# Reading an acidic, histidine-lined surface: a nanobody against an IrrE N-terminal-like domain

The surface of the target covered by the binder combines three kinds of terrain. A helix presents histidines and acidic side chains, with an aromatic residue near one end. Beside it runs a short strand that offers polar and aromatic side chains as well as its own backbone. Loops at either end of the strand add more acids and an asparagine. Such a surface offers charge, hydrogen-bonding groups and a few places for aromatic rings to rest.

The target is an IrrE N-terminal-like domain-containing protein from a marine sediment metagenome, and the binder is a nanobody. All structures and binding effects described here come from computation; none has been measured in a laboratory.

Target sequence: MKRFVLPKKIKLPGGFNIKVGEVALTNDETSNWSYDMQGNGVIQLKKGMTQAQQKYSFSHELLHAVADYHHFMITQGGTR

Starting nanobody sequence: QVQLQESGGGLVQPGGSLRLSCAASGFTGSINKMRWYRQAPGEEREFVAFIRVRYGETNYADSVKGRFTISRDNGKNTLYLQMNSLKPEDTAVYFCVAEFYFGGLSWGQGTQVTVSS

Structure prediction before any mutation:
Amino acid sequence: MKRFVLPKKIKLPGGFNIKVGEVALTNDETSNWSYDMQGNGVIQLKKGMTQAQQKYSFSHELLHAVADYHHFMITQGGTR
Amino acid sequence: QVQLQESGGGLVQPGGSLRLSCAASGFTGSINKMRWYRQAPGEEREFVAFIRVRYGETNYADSVKGRFTISRDNGKNTLYLQMNSLKPEDTAVYFCVAEFYFGGLSWGQGTQVTVSS
């Protein structure tokens, strides 16, 4: 089984940028997706998670990022 | 410059229900999440629930799961908290909180919920 490696950034066609980082998240959050509605977003993962937890949490937030990417490409980031 | 106004707090018997509302006004287009926090006298603020503005994903503290429901009105920027099966330990000031993209929070003034035994 190949080892999961957490990317630091993902750039998608059309100027959509995703940053990825491990941070101290508070309370009941293991991950977060934050998006500026202009093609820039951040996936945040809680520090100290196991590799399996990181894979699950990253995949979960990536689904949110892909949904926002789809909307971005349809609307061209609202700059039109 | 988002303004938040909570309402719906009050006095209720154990086992009863209340519905809190939070109306958001001002520049609301940058809100990423809406949250409820609560604070009992002499205690730190406690997370209750959040809802992500896009796509409606919700999360709850274990202490309220199954009893409280967070929701919002997509057209009016109004956040709700339906509180059922209320217990004395739910007594607190409940705060509506807007979390913006890339951080930053705006807090409401709070609404008192009192569950008397």
């Amino acid at each position: 089984m190949k080892r999961f490696v957490l990317p630091k950034k993902i750039k998608l066609p059309g100027g959509f940028n995703i940053k990825v980082g491990e941070v101290a998240l508070t309370n009941d959050e293991t991950s977060n997706w934050s998006y500026d509605m202009q093609g820039n977003g951040v996936i945040q993962l809680k520090k100290g998670m196991t590799q399996a937890q990181q894979k699950y949490s990253f995949s979960h937030e990536l689904l949110h990022a892909v949904a926002d990417y789809h909307h971005f490409m349809i609307t061209q980031g609202g700059t039109r | 410059q988002v303004q938040l106004q909570e309402s719906g707090g009050g006095l209720v018997q154990p086992g009863g229900s209340l519905r809190l509302s939070c109306a958001a006004s001002g520049f609301t287009g940058s809100i990423n999440k809406m949250r409820w926090y609560r604070q009992a006298p002499g205690e730190e603020r406690e997370f209750v629930a959040f809802i992500r503005v896009r796509y409606g994903e919700t999360n709850y503290a274990d202490s309220v799961k199954g009893r409280f429901t967070i929701s919002r009105d997509n057209g009016k920027n109004t956040l709700y908290l339906q509180m059922n099966s209320l217990k004395p330990e739910d007594t607190a000031v409940y705060f509506c909180v807007a979390e913006f993209y890339f951080g930053g929070l705006s807090w409401g003034q709070g609404t008192q919920v009192t569950v008397s035994s």

Numbering runs sequentially along each chain and does not follow an antibody numbering scheme. On the target, the helix contributes His60, Glu61, His64, Ala67, Asp68, His71, Phe72 and Thr75. The strand contributes Ser31 to Tyr35, and the loops Asn27, Asp28, Glu29, Asp36 and Met37. The starting nanobody has no reliably modelled placement on this surface, so its individual contacts cannot be read with confidence. Each round compares a variant with the working design, which changes only when a variant is predicted to bind better.

## Round 1: Asn32 to Thr

The mutation replaces binder Asn32, in CDR1, with threonine. Predicted binding is weaker, and the working design keeps Asn32. Threonine is still polar but lacks asparagine's amide, which may matter here. Neither version has a trustworthy placement, so no contact can confirm this.

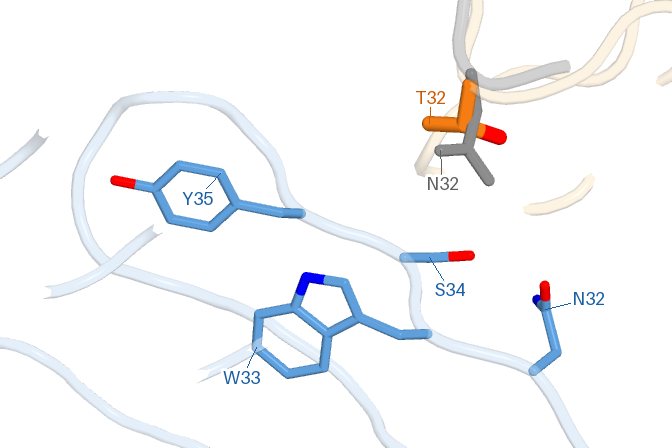
Binder Asn32 to Thr, with the old side chain in gray, the new one in orange, and the target's Asn32, Trp33, Ser34 and Tyr35 in blue. Only one of the repeated predictions is pictured each time, with dashes for its possible hydrogen bonds; the description keeps to bonds found in a majority of the models.

## Round 2: Asn32 to Arg

The same CDR1 position now receives arginine, which is longer and positively charged. Predicted affinity is lower, so Asn32 stays. The added bulk may be hard to accommodate, even near a surface with many acids. Again, the models give no dependable contacts to explain the loss.

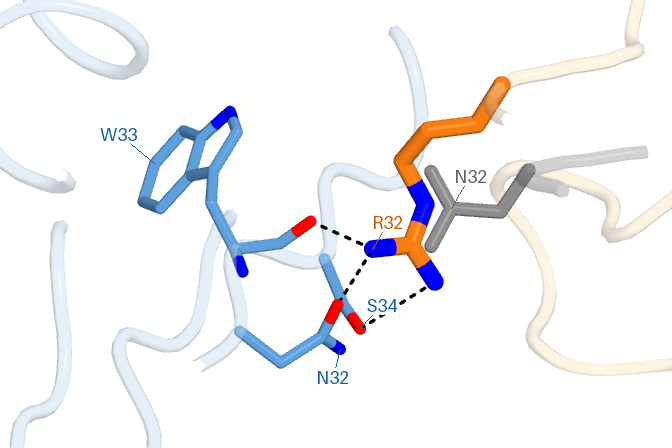
Binder Asn32 to Arg, shown near the target's Asn32, Trp33 and Ser34.

## Round 3: Glu99 to Trp

In CDR3, binder Glu99 becomes tryptophan, exchanging a negative charge for a large aromatic ring. The mutation is predicted to weaken binding, and Glu99 is retained. The size of the new side chain is one possible cause, but without a settled interface before or after, the reason remains open.

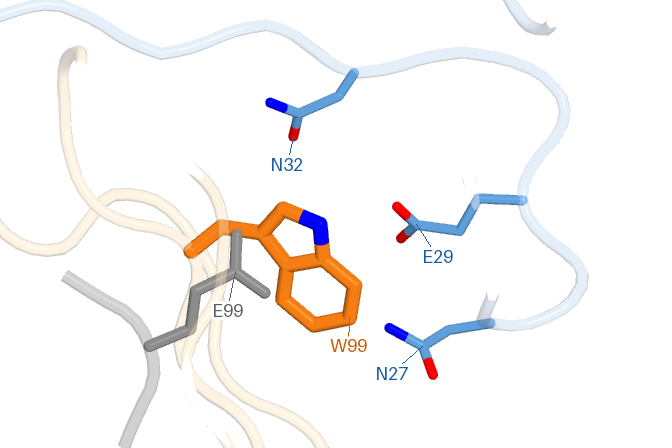
Binder Glu99 to Trp, shown near the target's Asn27, Glu29 and Asn32.

## Round 4: Phe102 to Tyr

Also in CDR3, binder Phe102 becomes tyrosine, which keeps the ring and adds a hydroxyl. Predicted affinity is essentially unchanged, and the working design keeps phenylalanine. Tyr102 holds no lasting contact with the target, which fits the hydroxyl having little influence.

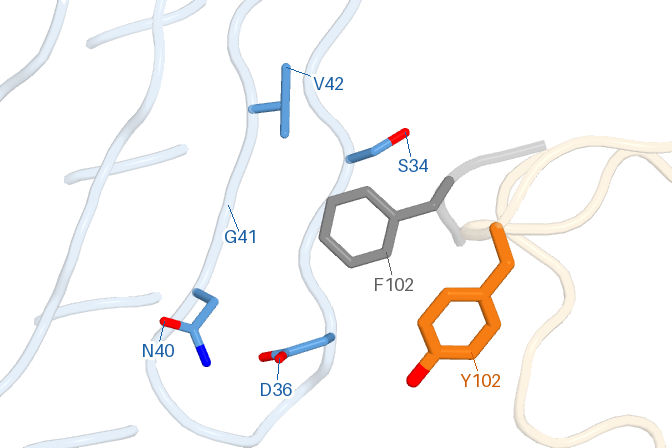
Binder Phe102 to Tyr, shown near the target's Ser34, Asp36, Asn40, Gly41 and Val42.

## Round 5: Arg52 to Phe

Binder Arg52, in CDR2, gives way to phenylalanine. Predicted binding is weaker, so the arginine remains. Phenylalanine can stack but carries no positive charge, a likely handicap on a surface with several acids. The inference rests on charge alone, because neither model offers a dependable contact at this position.

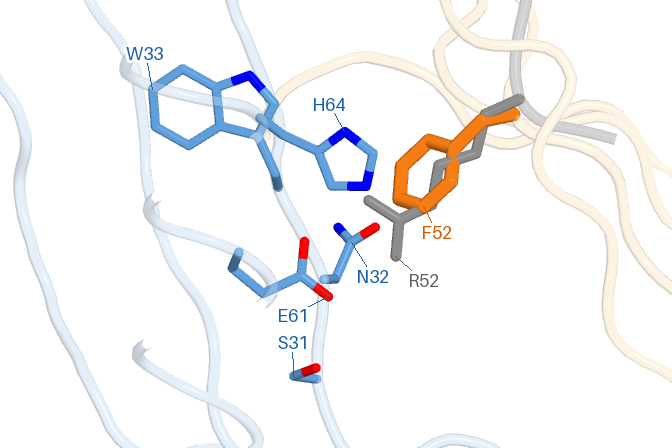
Binder Arg52 to Phe, shown near the target's Ser31, Asn32, Trp33, Glu61 and His64.

## Round 6: Lys33 to Arg and Phe100 to Leu

Two mutations arrive together: Lys33 to Arg in CDR1 and Phe100 to Leu in CDR3. The pair brings a predicted loss, and neither is carried forward. The first preserves positive charge, while the second removes an aromatic ring. No reliable contacts are available, and the round cannot tell which change is responsible.

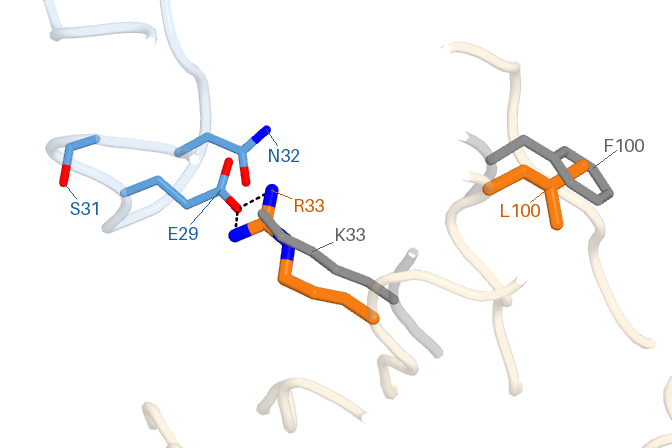
Binder Lys33 to Arg and Phe100 to Leu, shown near the target's Glu29, Ser31 and Asn32.

## Round 7: Gly29 to Asp

Binder Gly29, in CDR1, becomes aspartate, gaining a side chain and a negative charge. Predicted binding is stronger, and Asp29 enters the working design. The new side chain has no steady contact with the target, so direct contact does not explain the gain. What does change is the model as a whole: the nanobody now has a placement clear enough for contacts to be read. Aspartate may help indirectly, but how is unclear.

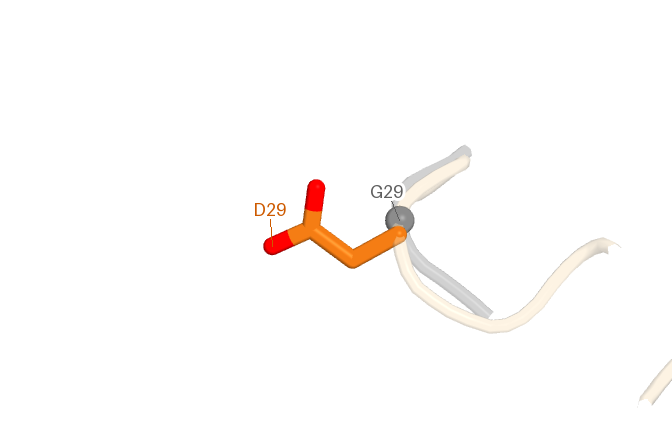
Binder Gly29 to Asp, with the old binder laid onto the new pose; no target residue lies close enough to be drawn.

## Round 8: Asn32 to Ile

With Asp29 in place, binder Asn32 is changed to isoleucine. Predicted affinity falls sharply, and Asn32 is kept. In the working design, its side chain hydrogen-bonds to the backbone of the target's Trp33. Isoleucine's hydrocarbon side chain cannot make that bond, the likeliest reason for the loss, and the variant has no dependable placement.

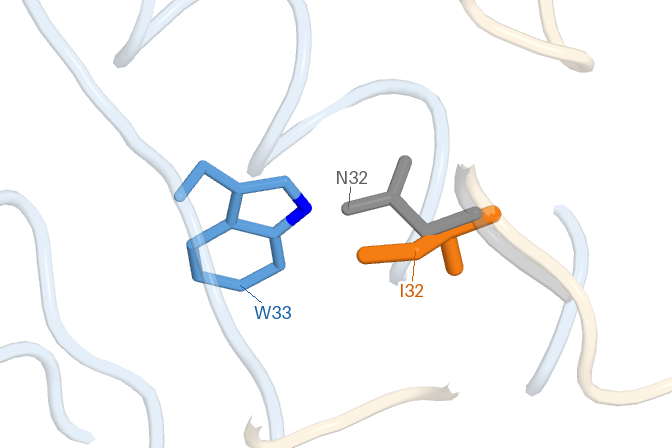
Binder Asn32 to Ile, with the variant laid onto the earlier design's pose near the target's Trp33.

## Round 9: Asn32 to Asp

Aspartate now replaces binder Asn32, similar in size but negatively charged. The predicted loss is large, and asparagine stays. The hydrogen bond to the backbone of the target's Trp33 is no longer reliably modelled. Being polar is evidently not enough here; the neutral amide seems to be what suits the site.

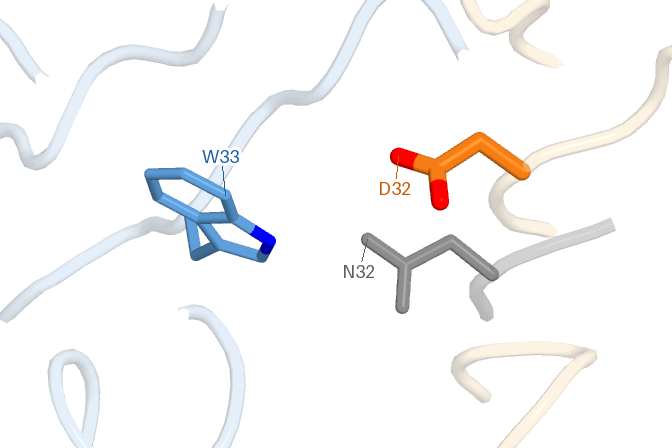
Binder Asn32 to Asp, shown near the target's Trp33.

## Round 10: Arg35 to Lys

Binder Arg35, in CDR1, becomes lysine, so the positive charge is kept on a different side chain. Predicted binding is much stronger, and Lys35 joins Asp29 in the working design.

Arg35 forms a salt bridge with the target's Glu29, whereas Lys35 hydrogen-bonds to the target's Asn27. Around it, binder Phe50 now packs against Asn27, and Arg52 hydrogen-bonds to the backbone of Ser31. In exchange, Arg52 no longer packs against His64, nor Tyr55 against Ala67, and binder Asp62 sits near the like-charged Asp28. The slimmer lysine may permit a better overall fit, though the contacts alone do not account for so large a gain.

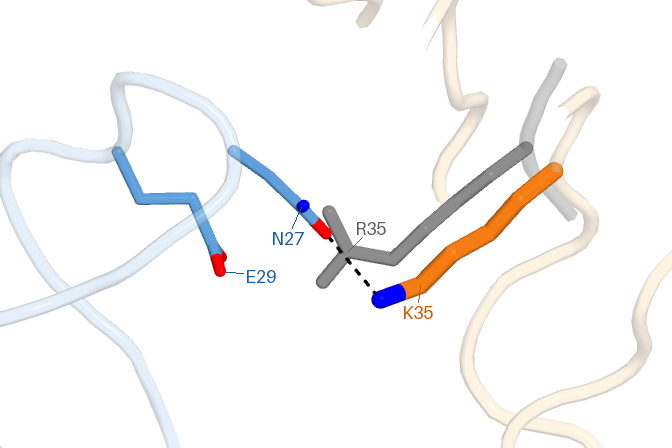
Binder Arg35 to Lys, shown near the target's Asn27 and Glu29.

## Round 11: Lys33 to Tyr and Lys35 to Arg

Two CDR1 mutations are combined: Lys33 to Tyr, and Lys35 back to Arg. Together they are predicted to weaken binding greatly, so both lysines remain. Lys33 forms a salt bridge with the target's Glu29 and a hydrogen bond with the target's Asn32, while Lys35 bonds to Asn27. The variant has no dependable interface. Tyrosine cannot replace Lys33's charge, a plausible part of the loss, but the round does not separate the two changes.

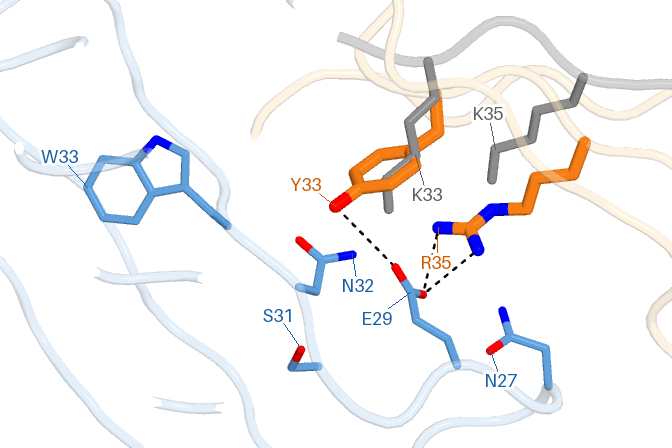
Binder Lys33 to Tyr and Lys35 to Arg, shown near the target's Asn27, Glu29, Ser31, Asn32 and Trp33.

## Round 12: Arg54 to Lys and Tyr101 to Arg

This round pairs Arg54 to Lys in CDR2 with Tyr101 to Arg in CDR3. Predicted affinity drops steeply, and neither mutation is kept.

Lys54 retains the salt bridge with the target's Asp68 but loses arginine's hydrogen bond and packing with His71. Tyr101 packs against Trp33, Asp68 and Phe72, hydrogen-bonds to Asp68, and shares a backbone-to-backbone hydrogen bond with Tyr35. Arg101 keeps only a side-chain hydrogen bond to the backbone of Tyr35. Losing an aromatic side chain probably hurts, but the effect cannot be divided between the two positions.

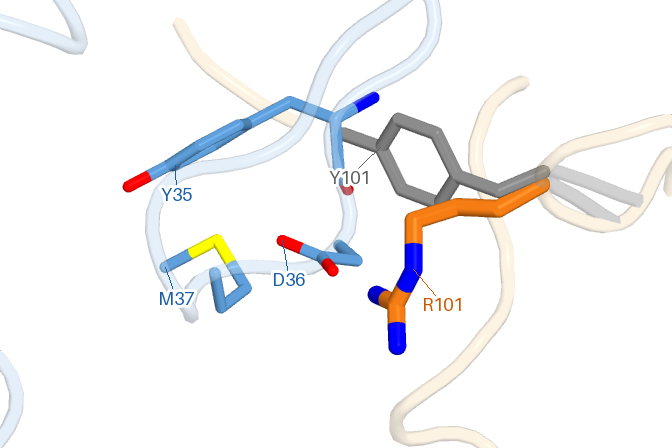
Binder Tyr101 to Arg, with the old binder laid onto the new pose near the target's Tyr35, Asp36 and Met37.

## Round 13: Tyr55 to Met

Binder Tyr55, in CDR2, becomes methionine. Predicted binding is far weaker, and the tyrosine stays. Tyr55 packs against the target's His64 and Asp68 and hydrogen-bonds to Asp68. Methionine is flexible and greasy, with neither ring nor hydroxyl, so it probably cannot replace this mixture of contacts. Its own interface is not confidently modelled.

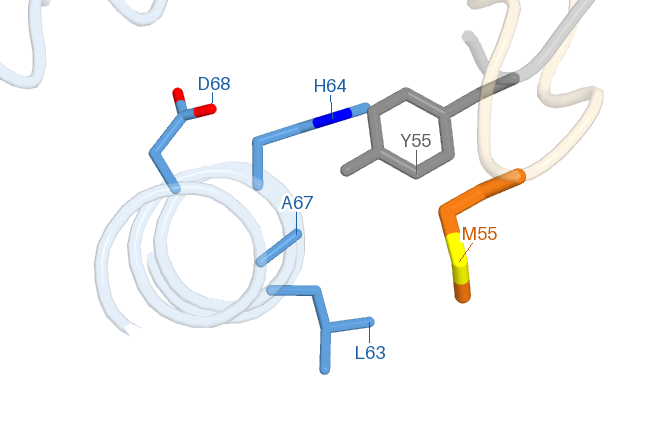
Binder Tyr55 to Met, shown near the target's Leu63, His64, Ala67 and Asp68.

## Round 14: Tyr55 to His and Asn59 to Arg

Two CDR2 mutations come together: Tyr55 to His and Asn59 to Arg. The result is a large predicted loss, and the working design keeps both original residues. Histidine has a ring but not tyrosine's size or hydroxyl. Asn59, whose side chain hydrogen-bonds to the backbone of the target's Asp28 as well as Asn27, gives way to a much larger, charged residue. Either change could contribute; their shares are unknown, and no dependable contacts remain.

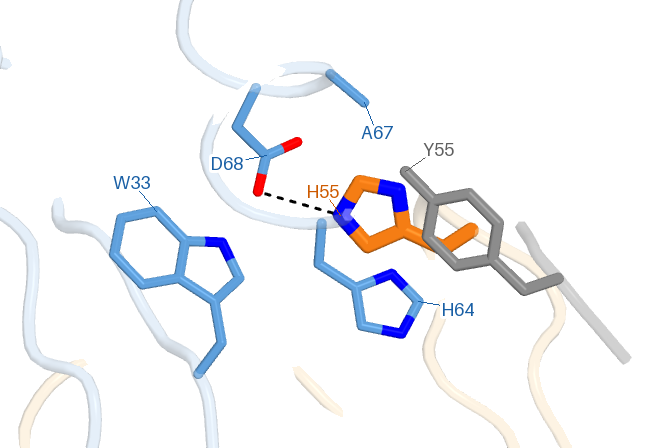
Binder Tyr55 to His, shown near the target's Trp33, His64, Ala67 and Asp68.

## Round 15: Tyr55 to Arg and Phe102 to Trp

Tyr55 to Arg in CDR2 is joined by Phe102 to Trp in CDR3. Predicted affinity is much lower, and both mutations are set aside. Arginine could in principle attract the target's Asp68, but it lacks the aromatic ring that Tyr55 places there. Phe102 meets the target's Tyr35 through a backbone-to-backbone hydrogen bond. Since the variant's placement is uncertain, the loss cannot be assigned to either position.

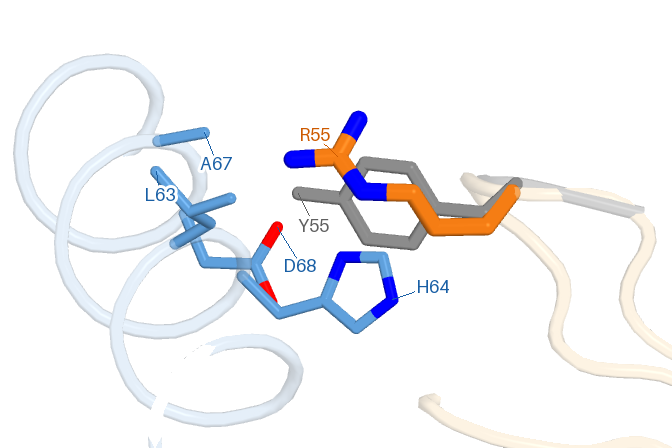
Binder Tyr55 to Arg, with the variant laid onto the earlier design's pose near the target's Leu63, His64, Ala67 and Asp68.

## Round 16: Phe50 to Leu and Phe102 to Thr

Phe50 to Leu in CDR2 and Phe102 to Thr in CDR3 are introduced together. The pair is predicted to strengthen binding, and both enter the working design.

Leu50 still packs against the target's Asn27 and Glu29, so the ring of Phe50 appears dispensable. Thr102 keeps the backbone-to-backbone hydrogen bond with Tyr35 and also packs against Asp36. Elsewhere, binder Asp29 gains a hydrogen bond to the target's His71. Smaller side chains may ease the fit, but the gain belongs to the pair, not to either mutation alone.

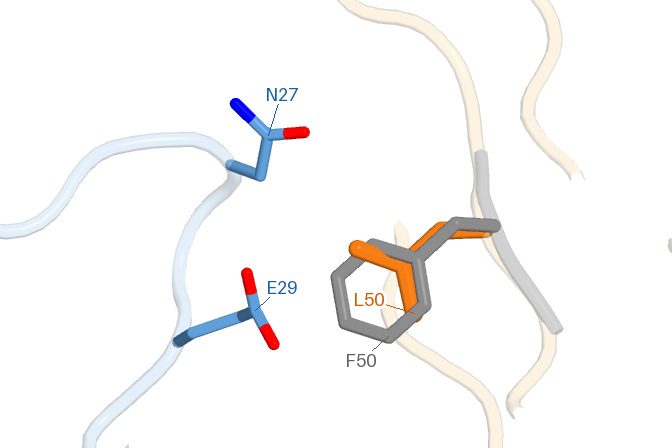
Binder Phe50 to Leu, shown near the target's Asn27 and Glu29.

## Round 17: Tyr55 to Asn

Binder Tyr55 is changed on its own to asparagine. Predicted binding is much weaker, and Tyr55 remains. In the current working design it packs against the target's His64 and Asp68, bonds to Asp68, and also hydrogen-bonds to the backbone of His64. Asparagine is polar but small and has no ring, so it probably leaves much of this surface uncovered. The variant has no reliable placement.

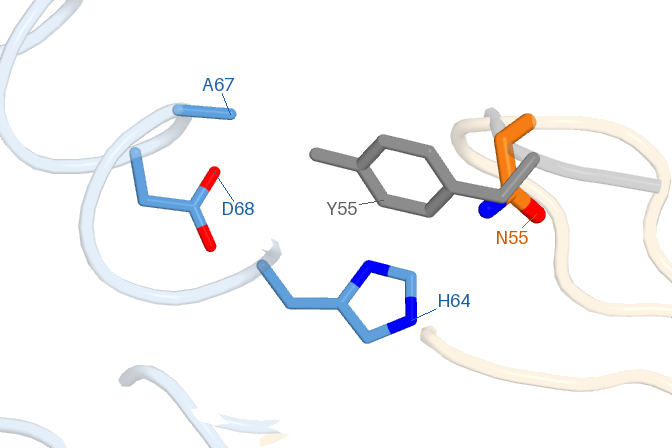
Binder Tyr55 to Asn, shown near the target's His64, Ala67 and Asp68.

## Round 18: Asn59 to Asp

Binder Asn59, in CDR2, becomes aspartate. Predicted affinity is lower, so asparagine is retained. Asn59 hydrogen-bonds to the backbone of the target's Asp28 and packs against Glu29; Asp59 makes only slight contact with either. A negative charge beside two acids is a likely source of repulsion.

Other contacts shift too. Lys35 gains a salt bridge with Glu29 and Tyr101 packs against Met37, but binder Glu99 comes close to the like-charged Glu29. Contacts from Asp29 to His71, and from Lys35 and Leu50 to Asn27, disappear.

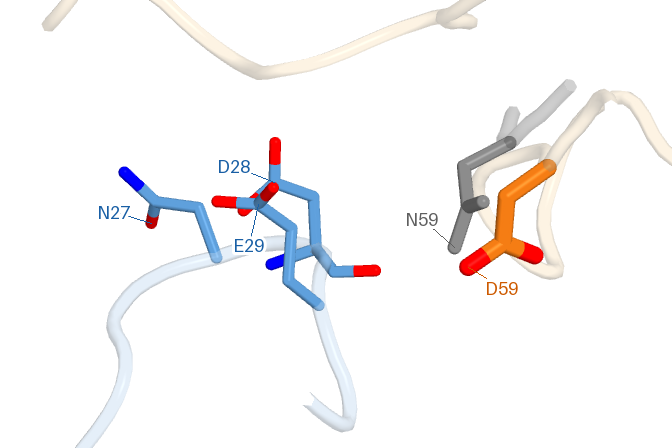
Binder Asn59 to Asp, shown near the target's Asn27, Asp28 and Glu29.

## Round 19: Tyr101 to Leu

Binder Tyr101, in CDR3, becomes leucine. The mutation brings a large predicted loss, and Tyr101 stays. Leu101 keeps only a faint contact with the target's Tyr35, losing the packing against Trp33, Asp68 and Phe72 and the hydrogen bond to Asp68. Leucine is nonpolar but has neither ring nor hydroxyl, which probably explains much of the damage. Contacts made by Asp29, Asn32 and Arg54 also fall away.

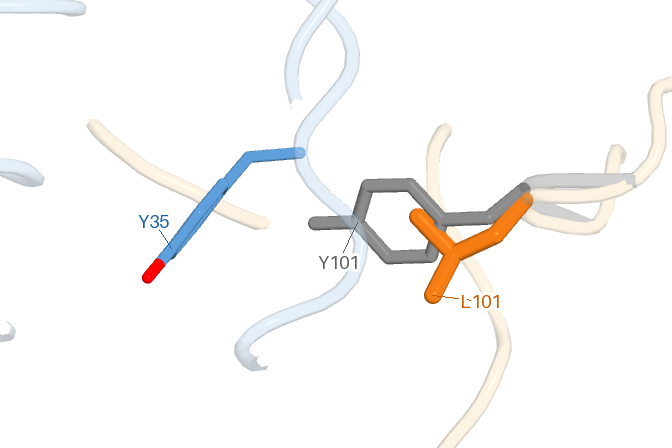
Binder Tyr101 to Leu, with the old binder laid onto the new pose near the target's Tyr35.

## The final design

The best design overall is the working design from round 16. It differs from the start by Gly29 to Asp, Arg35 to Lys, Phe50 to Leu and Phe102 to Thr. Its predicted binding is far stronger than the starting design's, and its interface is confidently modelled.

Final nanobody sequence: QVQLQESGGGLVQPGGSLRLSCAASGFTDSINKMKWYRQAPGEEREFVALIRVRYGETNYADSVKGRFTISRDNGKNTLYLQMNSLKPEDTAVYFCVAEFYTGGLSWGQGTQVTVSS

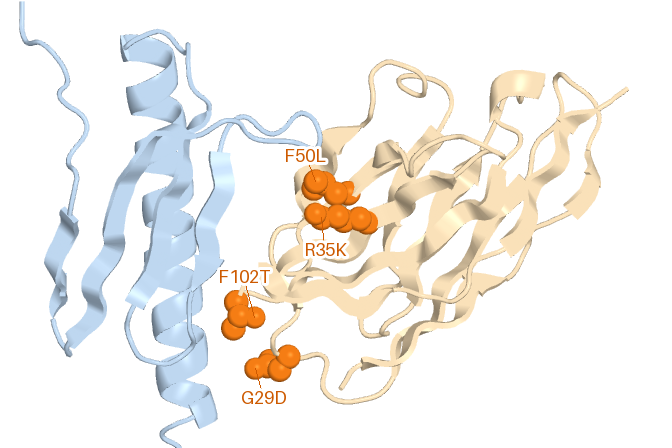
The whole final complex, with the target in pale blue, the binder in pale orange, and the side chains that differ from the start as orange spheres.

## What this target wants from a binder

The predictions favor a tyrosine at binder positions 55 and 101. Both sit against the helix, where each combines an aromatic ring with a hydrogen bond to the target's Asp68. Methionine or asparagine at 55, and leucine at 101, each bring large predicted losses on their own. The histidine and arginine variants point the same way, but were tested only alongside other mutations.

Position 32 favors asparagine, whose side chain reaches the backbone of the target's Trp33. Threonine, arginine, isoleucine and aspartate all do worse in the predictions, so neither polarity nor charge alone is an adequate substitute. Asparagine also suits position 59, beside Asp28 and Glu29, where aspartate is predicted to weaken binding.

Positive side chains suit the acidic patches. In the final model, Lys33 pairs with Glu29, Arg52 with Glu29 and Glu61, and Arg54 with Asp68. Replacing Arg52 with phenylalanine is unfavorable; the evidence at 33 and 54 comes only from paired mutations. At position 35, the predictions clearly prefer lysine to arginine, so the shape of a charged residue matters as well as its sign.

Aspartate at position 29 is favored, although its benefit appears before any steady contact does. Leucine at 50 and threonine at 102 are favored as a pair, with their separate contributions unresolved. Binder Glu57, never varied, hydrogen-bonds to His60 and His64 and seems worth keeping.

What to avoid follows from the same surface: new negative charge beside Asp28 and Glu29, and swaps that strip the ring from positions 55 or 101. One possible weakness remains in the final model, where binder Asp62 lies near the target's Asp28; no mutation tests it.